Mutations in a minibinder against a ProQ/FinO domain protein

Target, a ProQ/FinO domain-containing protein from Chromatium okenii: MDDLNDKPEAQPKRTPERELIELYPNCFNLKKPRPLKVGIRQDLLAAGHASKLVNSVMYGYCQRIAYLKAMRIGTARIDLQGQPAGEVTEAAAIIARDELALLRPVKSSKPKPPHRNPHPF

Starting binder, 90 residues: SELIEEAREAIRELEEIEDAYDNGDDDYLRLSEDDDVVGRKKVKYIVLNFPDEVVDRMFERVDPDMSFREMLRIFKEVLREVIREEEAAQ

Modelled complex:
Amino acid sequence: MDDLNDKPEAQPKRTPERELIELYPNCFNLKKPRPLKVGIRQDLLAAGHASKLVNSVMYGYCQRIAYLKAMRIGTARIDLQGQPAGEVTEAAAIIARDELALLRPVKSSKPKPPHRNPHPF
Amino acid sequence: SELIEEAREAIRELEEIEDAYDNGDDDYLRLSEDDDVVGRKKVKYIVLNFPDEVVDRMFERVDPDMSFREMLRIFKEVLREVIREEEAAQ
Repeated sequence: MDDLNDKPEAQPKRTPERELIELYPNCFNLKKPRPLKVGIRQDLLAAGHASKLVNSVMYGYCQRIAYLKAMRIGTARIDLQGQPAGEVTEAAAIIARDELALLRPVKSSKPKPPHRNPHPF
Repeated sequence: SELIEEAREAIRELEEIEDAYDNGDDDYLRLSEDDDVVGRKKVKYIVLNFPDEVVDRMFERVDPDMSFREMLRIFKEVLREVIREEEAAQ
């Protein structure tokens, strides 16, 4: 009965980061993120999550394009339970807008072309 | 010390990414297939492989609202502190 030796190499794996995000569905939403509470990293650590995992999730989540787009002046921030916990300041919104202005959304349906160093030196 | 050499190499790599960012190098500013900016993903790999104590020092100083350029400055600052501390312990 257990003679299947298939390796679903193409299947998405649930990483520890994804598991942490899924544990707080009222806080994290990859499609429609909301600005997070200042100090939410400490709340995650106080909940008992390993610091390496917390650092990885916070670094990646807060730099996603959808997150930066949500960082508008006066938008409510949310805590781990999705409750209001402060708001986006003008300074934070300006930083997010400037970060967005630098990015190049790359949409590709082809294999990556071999690229050259644009500054060959 | 191996930690010193790894910190020096990391600083060099972070400076390379910062220079590419300043020069508008598309290799680092474009999105990857999983919605991460390529340069930011590379930085994550560089810094999160350090011992937890070092990484925690970095992230205690980093505000999630902080610009990428300021984060790089903080990461390099912590790595330079690590080098100095390890040299003093020799």

The site spans a helical face of the target, including Asn55, Ser56, Tyr59 and Gln63, and extends to Glu99 and the loop around Arg104. The binder meets it mainly through helices 2, 3 and 4 and the loops that precede helices 2 and 4. All structures and binding outcomes here are computed predictions, and none comes from an assay. Each variant is made from, and compared with, the best design so far, called the working design. Mutated positions always belong to the binder.

1. E60N changes a helix 3 glutamate that only grazes target Arg41. The swap is predicted to give a stronger binder. Asn60 hydrogen-bonds to that arginine, while binder Asp35 gains packing on target Ile65 and binder Tyr21 loses its contacts. The shorter side chain may place its polar end better. E60N enters the working design.

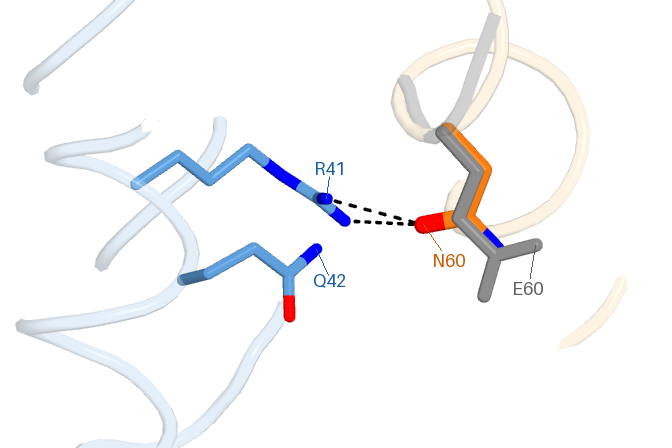
E60N beside target Arg41 and Gln42, with the old side chain in gray, the new one in orange and target residues in blue. The close-ups each come from a single predicted structure, whose polar contacts are dashed; some don't hold up in repeat predictions, and the text doesn't count them.

2. D52N and D56L remove two acids from helix 3: Asp52, salt-bridged to target Lys52, and Asp56, hydrogen-bonded to target Ser51 and Asn55. Predicted binding is far worse. Asn52 merely packs on the lysine, and Leu56 makes only faint contact. This polar patch probably needs polar partners, though the two losses cannot be weighed separately. Neither mutation is kept.

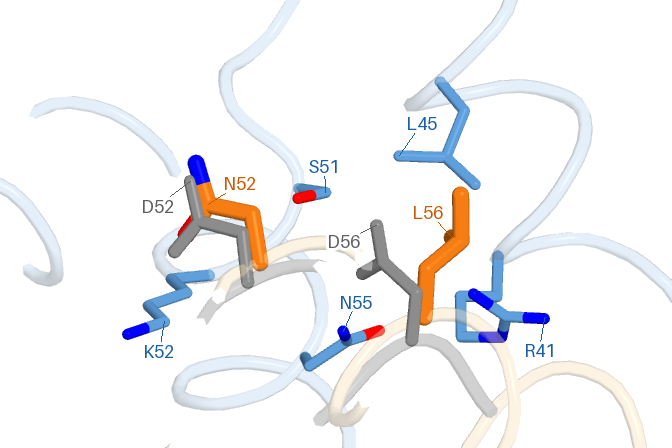
D56L and D52N with target Arg41, Leu45, Ser51, Lys52 and Asn55.

3. R40Q replaces a helix 2 arginine that forms a salt bridge with target Glu99, hydrogen-bonds to and packs on target Gln63, and makes a backbone hydrogen bond to target Tyr59. The variant is expected to bind about as tightly as the working design. Gln40 keeps the packing and the backbone bond but loses the other two interactions, suggesting that the charge is dispensable. The working design is unchanged.

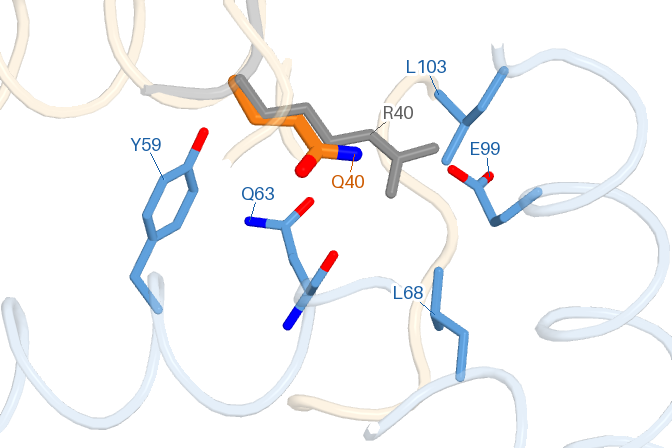
R40Q with target Tyr59, Gln63, Leu68, Glu99 and Leu103.

4. L48Y enlarges a helix 2 leucine that packs on target Ser56 and bonds through its backbone to target Lys52. The modelled binder is far less potent. Tyr48 packs on target Asn55 and Ser56 and hydrogen-bonds to their backbone, but the bond to Lys52 is gone. The ring may be too bulky to sit comfortably against this helix. Leu48 stays.

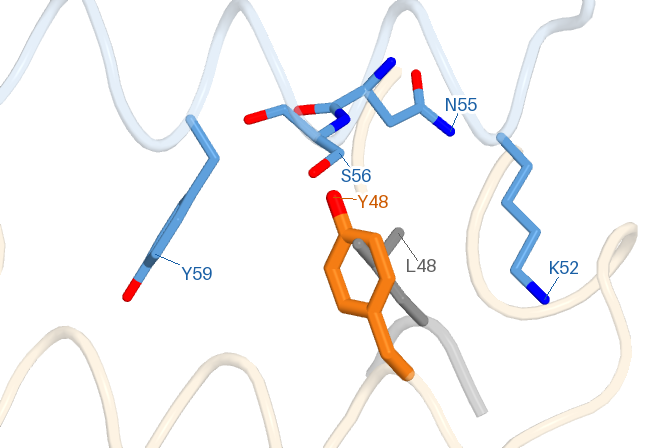
L48Y with target Lys52, Asn55, Ser56 and Tyr59.

5. N60D alters the asparagine bonded to target Arg41, and M71F a helix 4 methionine resting on target Tyr59 and Gln63. Together they leave predicted affinity about the same. Asp60 forms a salt bridge with the arginine, Phe71 only brushes the glutamine, and binder Asp52 loses its salt bridge. Gains and losses may cancel, or each may be small. The pair is not adopted.

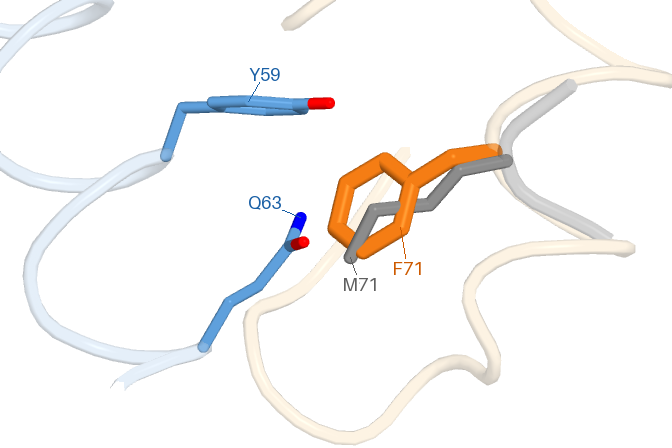
M71F with target Tyr59 and Gln63.

6. L29A shortens a loop leucine that packs on target Arg104. The computed result is weaker binding. Ala29 has only glancing contact with target Leu102 and Leu103, so a methyl group is probably too small to cover this stretch of the target. Leu29 stays.

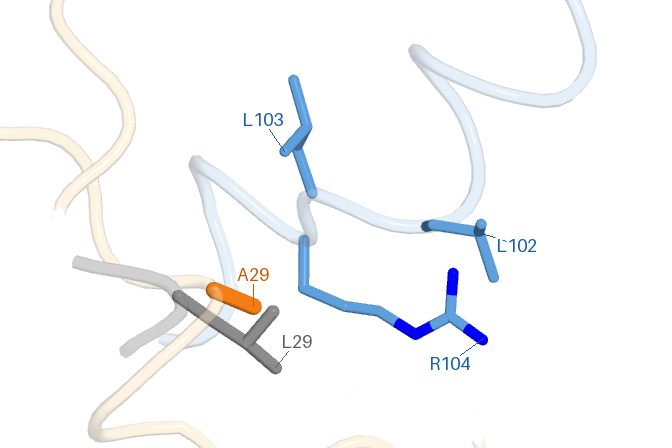
L29A with target Leu102, Leu103 and Arg104.

7. V55Q and F59D make helix 3 more polar, at a valine that grazes target Asn55 and a phenylalanine that packs on target Asn55 and Tyr59. The variant is expected to bind far more weakly. No reliable bound arrangement emerges, so its contacts cannot be read. Placing a charge where a ring was packed is a plausible cause, but Gln55 may contribute. Both are dropped.

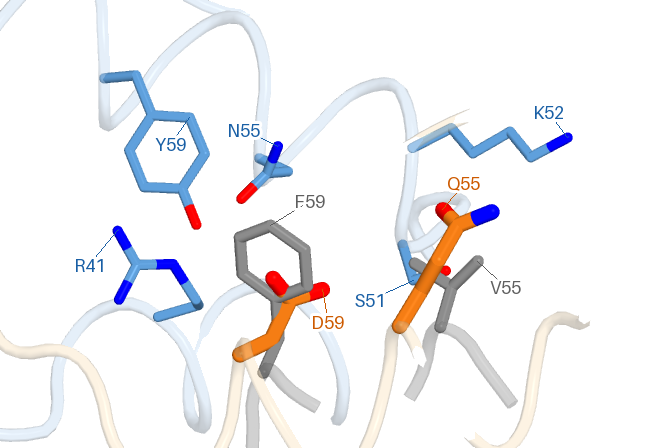
F59D and V55Q with target Arg41, Ser51, Lys52, Asn55 and Tyr59.

8. F59S alone replaces the ring lying on target Asn55 and Tyr59 with a small polar side chain. Predicted potency falls sharply. Ser59 hydrogen-bonds to both residues and packs on target Arg41, while binder Arg40 loses its backbone bond to the tyrosine. The new hydrogen bonds apparently cannot replace the lost packing. Phe59 stays.

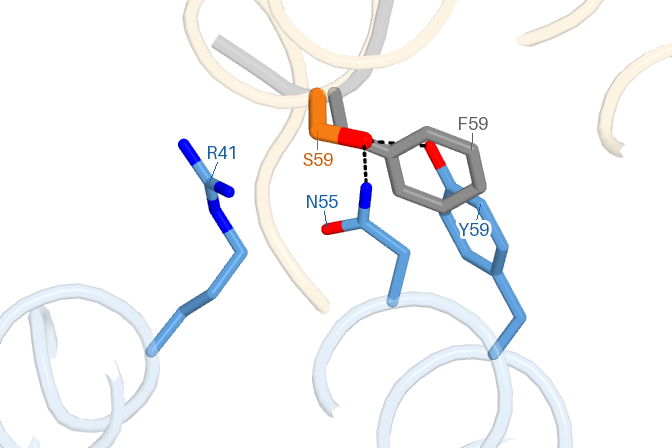
F59S with target Arg41, Asn55 and Tyr59.

9. P64Q changes a proline, in the loop after helix 3, that packs on target Cys62. The swap is predicted to strengthen binding. Gln64 keeps that packing and adds hydrogen bonds to the backbone of target Leu36, Lys37 and Gly39. Its amide can both donate and accept hydrogen bonds, which likely suits the exposed backbone of this target loop. P64Q joins E60N in the working design.

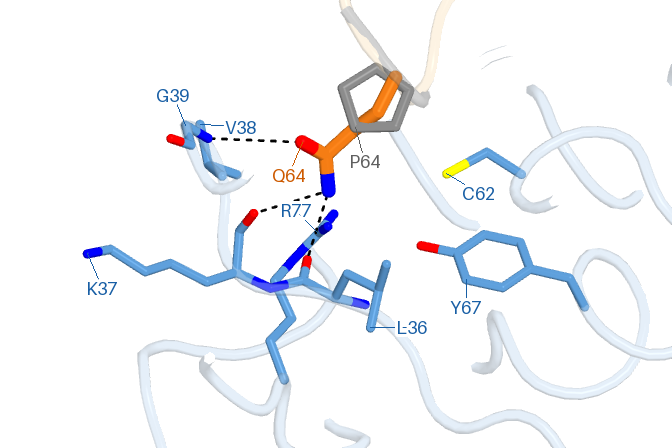
P64Q with target Leu36, Lys37, Val38, Gly39, Cys62, Tyr67 and Arg77.

10. F59L puts a branched aliphatic side chain in place of the ring on target Asn55 and Tyr59. Computed binding is far worse. Leu59 packs on the asparagine but not the tyrosine, and binder Gln64 loses its bond to target Gly39. Hydrophobicity alone seems insufficient without the reach or shape to meet the tyrosine. The mutation is dropped.

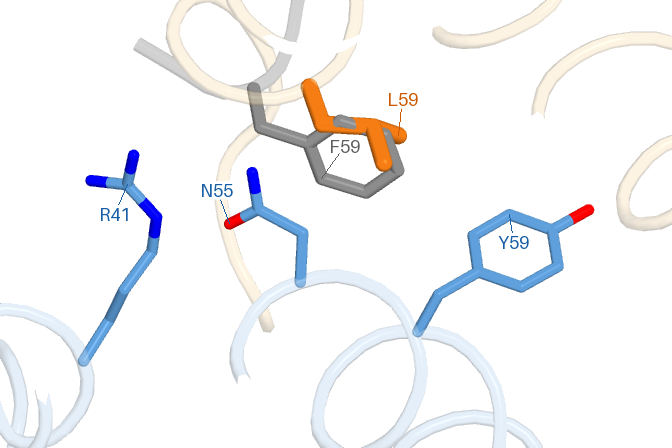
F59L with target Arg41, Asn55 and Tyr59.

11. F59M puts an unbranched, flexible side chain at the same contact with target Asn55 and Tyr59. This variant is expected to bind about as tightly as the working design. Met59 packs on both and on target Arg41, suggesting that packing on the tyrosine matters more than being aromatic. With no clear gain, Phe59 stays.

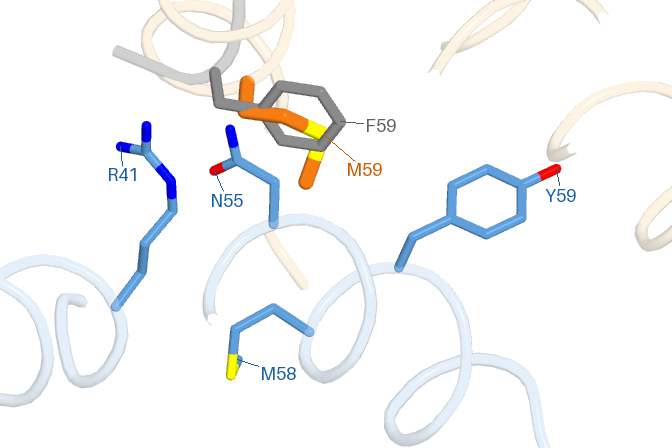
F59M with target Arg41, Asn55, Met58 and Tyr59.

12. E33D shortens a loop glutamate that has no lasting contact with the target. The modelled binder is about equally potent. Asp33 likewise finds no steady partner, as might be expected of a conservative change that keeps the charge. It is not carried forward.

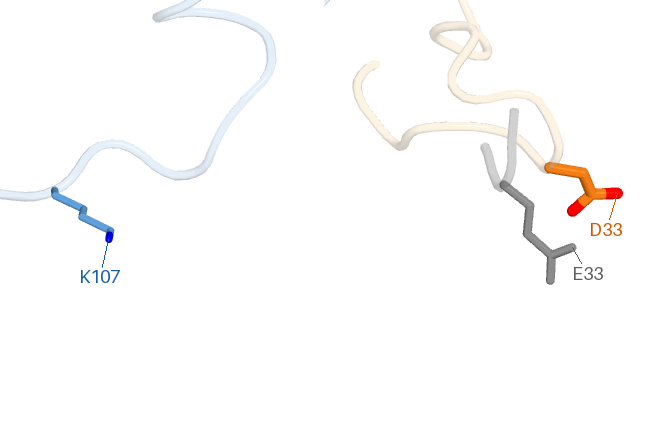
E33D near target Lys107.

13. K44M changes a helix 2 lysine that packs on target Ser56 and Tyr59, and F59G removes the ring on target Asn55 and Tyr59. The pair is predicted to weaken binding. Met44 retains only the tyrosine contact, Gly59 scarcely meets the target, and binder Arg40 and Gln64 both lose hydrogen bonding. Lost packing is a likely cause, but neither mutation is isolated, and the contacts do not explain why the drop is milder than with F59S or F59L. Both are dropped.

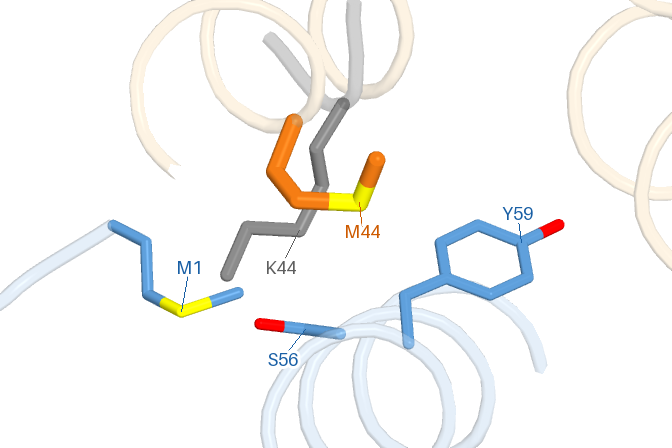
K44M with target Met1, Ser56 and Tyr59.

14. F59P places proline within helix 3, again at the ring contacting target Asn55 and Tyr59. Computed binding is worse. Pro59 only skims target Arg41, and the binder shifts: its Asn60 engages target Gln42, while its Arg40, Lys44 and Asp56 lose contacts. The missing tyrosine packing probably contributes, and proline may also distort the helix. Phe59 stays.

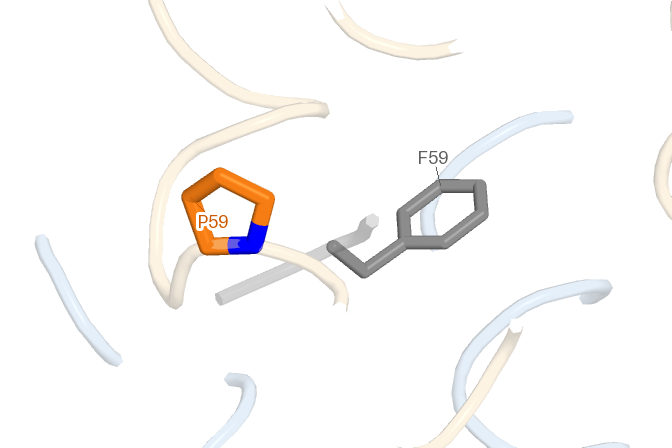
F59P, with the old binder laid onto the new pose.

15. R40W and V43F add aromatic bulk to helix 2. Arg40 contacts target Tyr59, Gln63, Glu99 and Leu103, and Val43 packs on that tyrosine. The variant is expected to bind far more weakly. Trp40 packs on target Tyr59, Gly60 and Gln63 without the arginine's polar bonds, Phe43 has no steady contact, and binder Lys44 and Phe75 come off the tyrosine. Since R40Q tolerates losing the salt bridge, crowding by one or both rings is the likelier cause. Neither is kept.

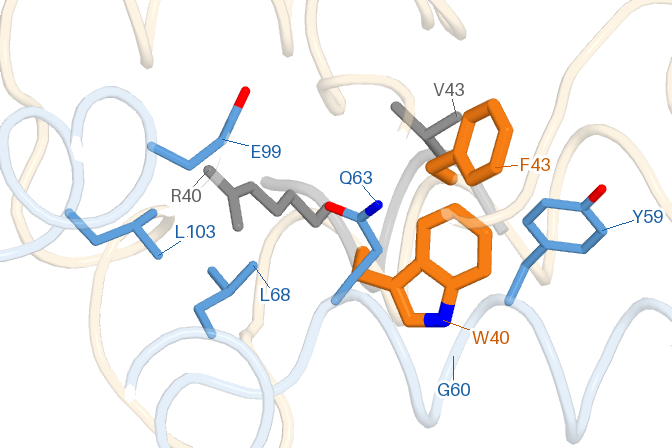
R40W and V43F with target Tyr59, Gly60, Gln63, Leu68, Glu99 and Leu103.

16. D35I replaces a loop aspartate that lightly touches target Arg64 and Ile65. Predicted potency falls. Ile35 finds no stable contact and the binder shifts, with its Asp34 and Asp36 losing target Arg64 and its Leu31 leaving target Ile65. A branched hydrophobic residue may disturb the shape of this polar loop. Asp35 stays.

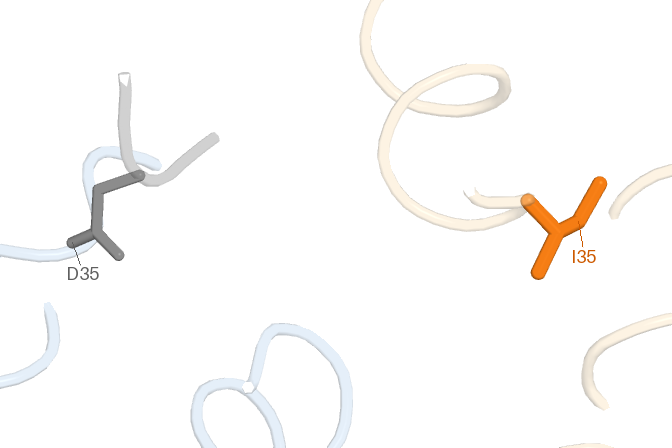
D35I, with the old binder laid onto the new pose.

17. D35N neutralizes the same aspartate at the edge of target Arg64 and Ile65. The swap leaves predicted affinity about the same. Asn35 has no steady partner and binder Asp34 loses its backbone bond to the arginine, but the other contacts hold. Taken with D35I, this suggests that a small polar side chain matters more than the charge. The working design is unchanged.

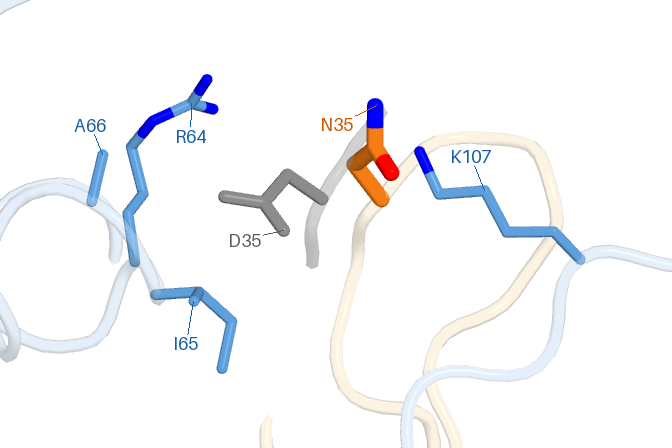
D35N with target Arg64, Ile65, Ala66 and Lys107.

18. D27E lengthens a loop aspartate with no steady target contact, and R40Q again replaces the arginine touching target Tyr59, Gln63, Glu99 and Leu103. Computed binding is better. Glu27 only grazes target Lys110, while Gln40 keeps the backbone bond to the tyrosine and packs on it and on target Gln63. Binder Glu13 gains a salt bridge with target Arg116, and binder Leu29 gains packing on target Leu103 and a backbone bond with target Arg104. These indirect gains may explain the result. R40Q alone was neutral, but before P64Q was present, so neither mutation can take the credit. Both are kept.

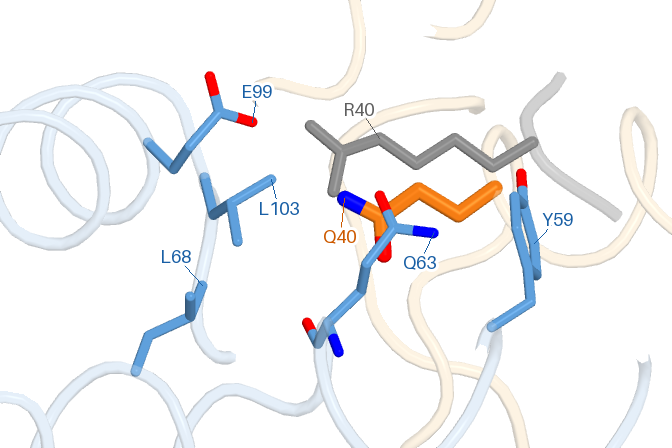
R40Q with target Tyr59, Gln63, Leu68, Glu99 and Leu103.

The best design overall carries D27E, R40Q, E60N and P64Q. Its interface is modelled with confidence, and it is predicted to bind far better than the starting binder.

Final binder: SELIEEAREAIRELEEIEDAYDNGDDEYLRLSEDDDVVGQKKVKYIVLNFPDEVVDRMFNRVDQDMSFREMLRIFKEVLREVIREEEAAQ

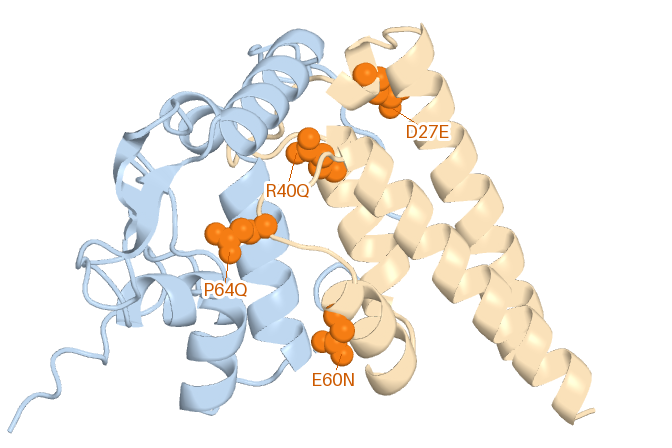
The final complex, with the target in pale blue, the binder in pale orange and the side chains that differ from the start as orange spheres.

The predictions favor close packing around target Tyr59, supplied by binder positions 40, 44, 59, 71 and 75. Position 59 does best with phenylalanine or methionine, which both pack on the tyrosine, while serine, leucine and proline fare worse. Leucine is preferred to tyrosine at 48 and to alanine at 29, where the binder's loop runs along target Leu103 and Arg104.

Around this core, the models favor amides: Asn60 for target Arg41, Gln64 for the backbone of the target's Leu36 to Gly39 loop, and glutamine as an alternative to arginine at 40. They also favor keeping the Asp52 and Asp56 pair facing target Ser51 and Lys52, and a small polar residue at 35. The changes they disfavor are aromatic bulk at 48 or at 40 and 43 together, a branched hydrophobic residue at 35, and any trade of packing on target Tyr59 for hydrogen bonds at 59.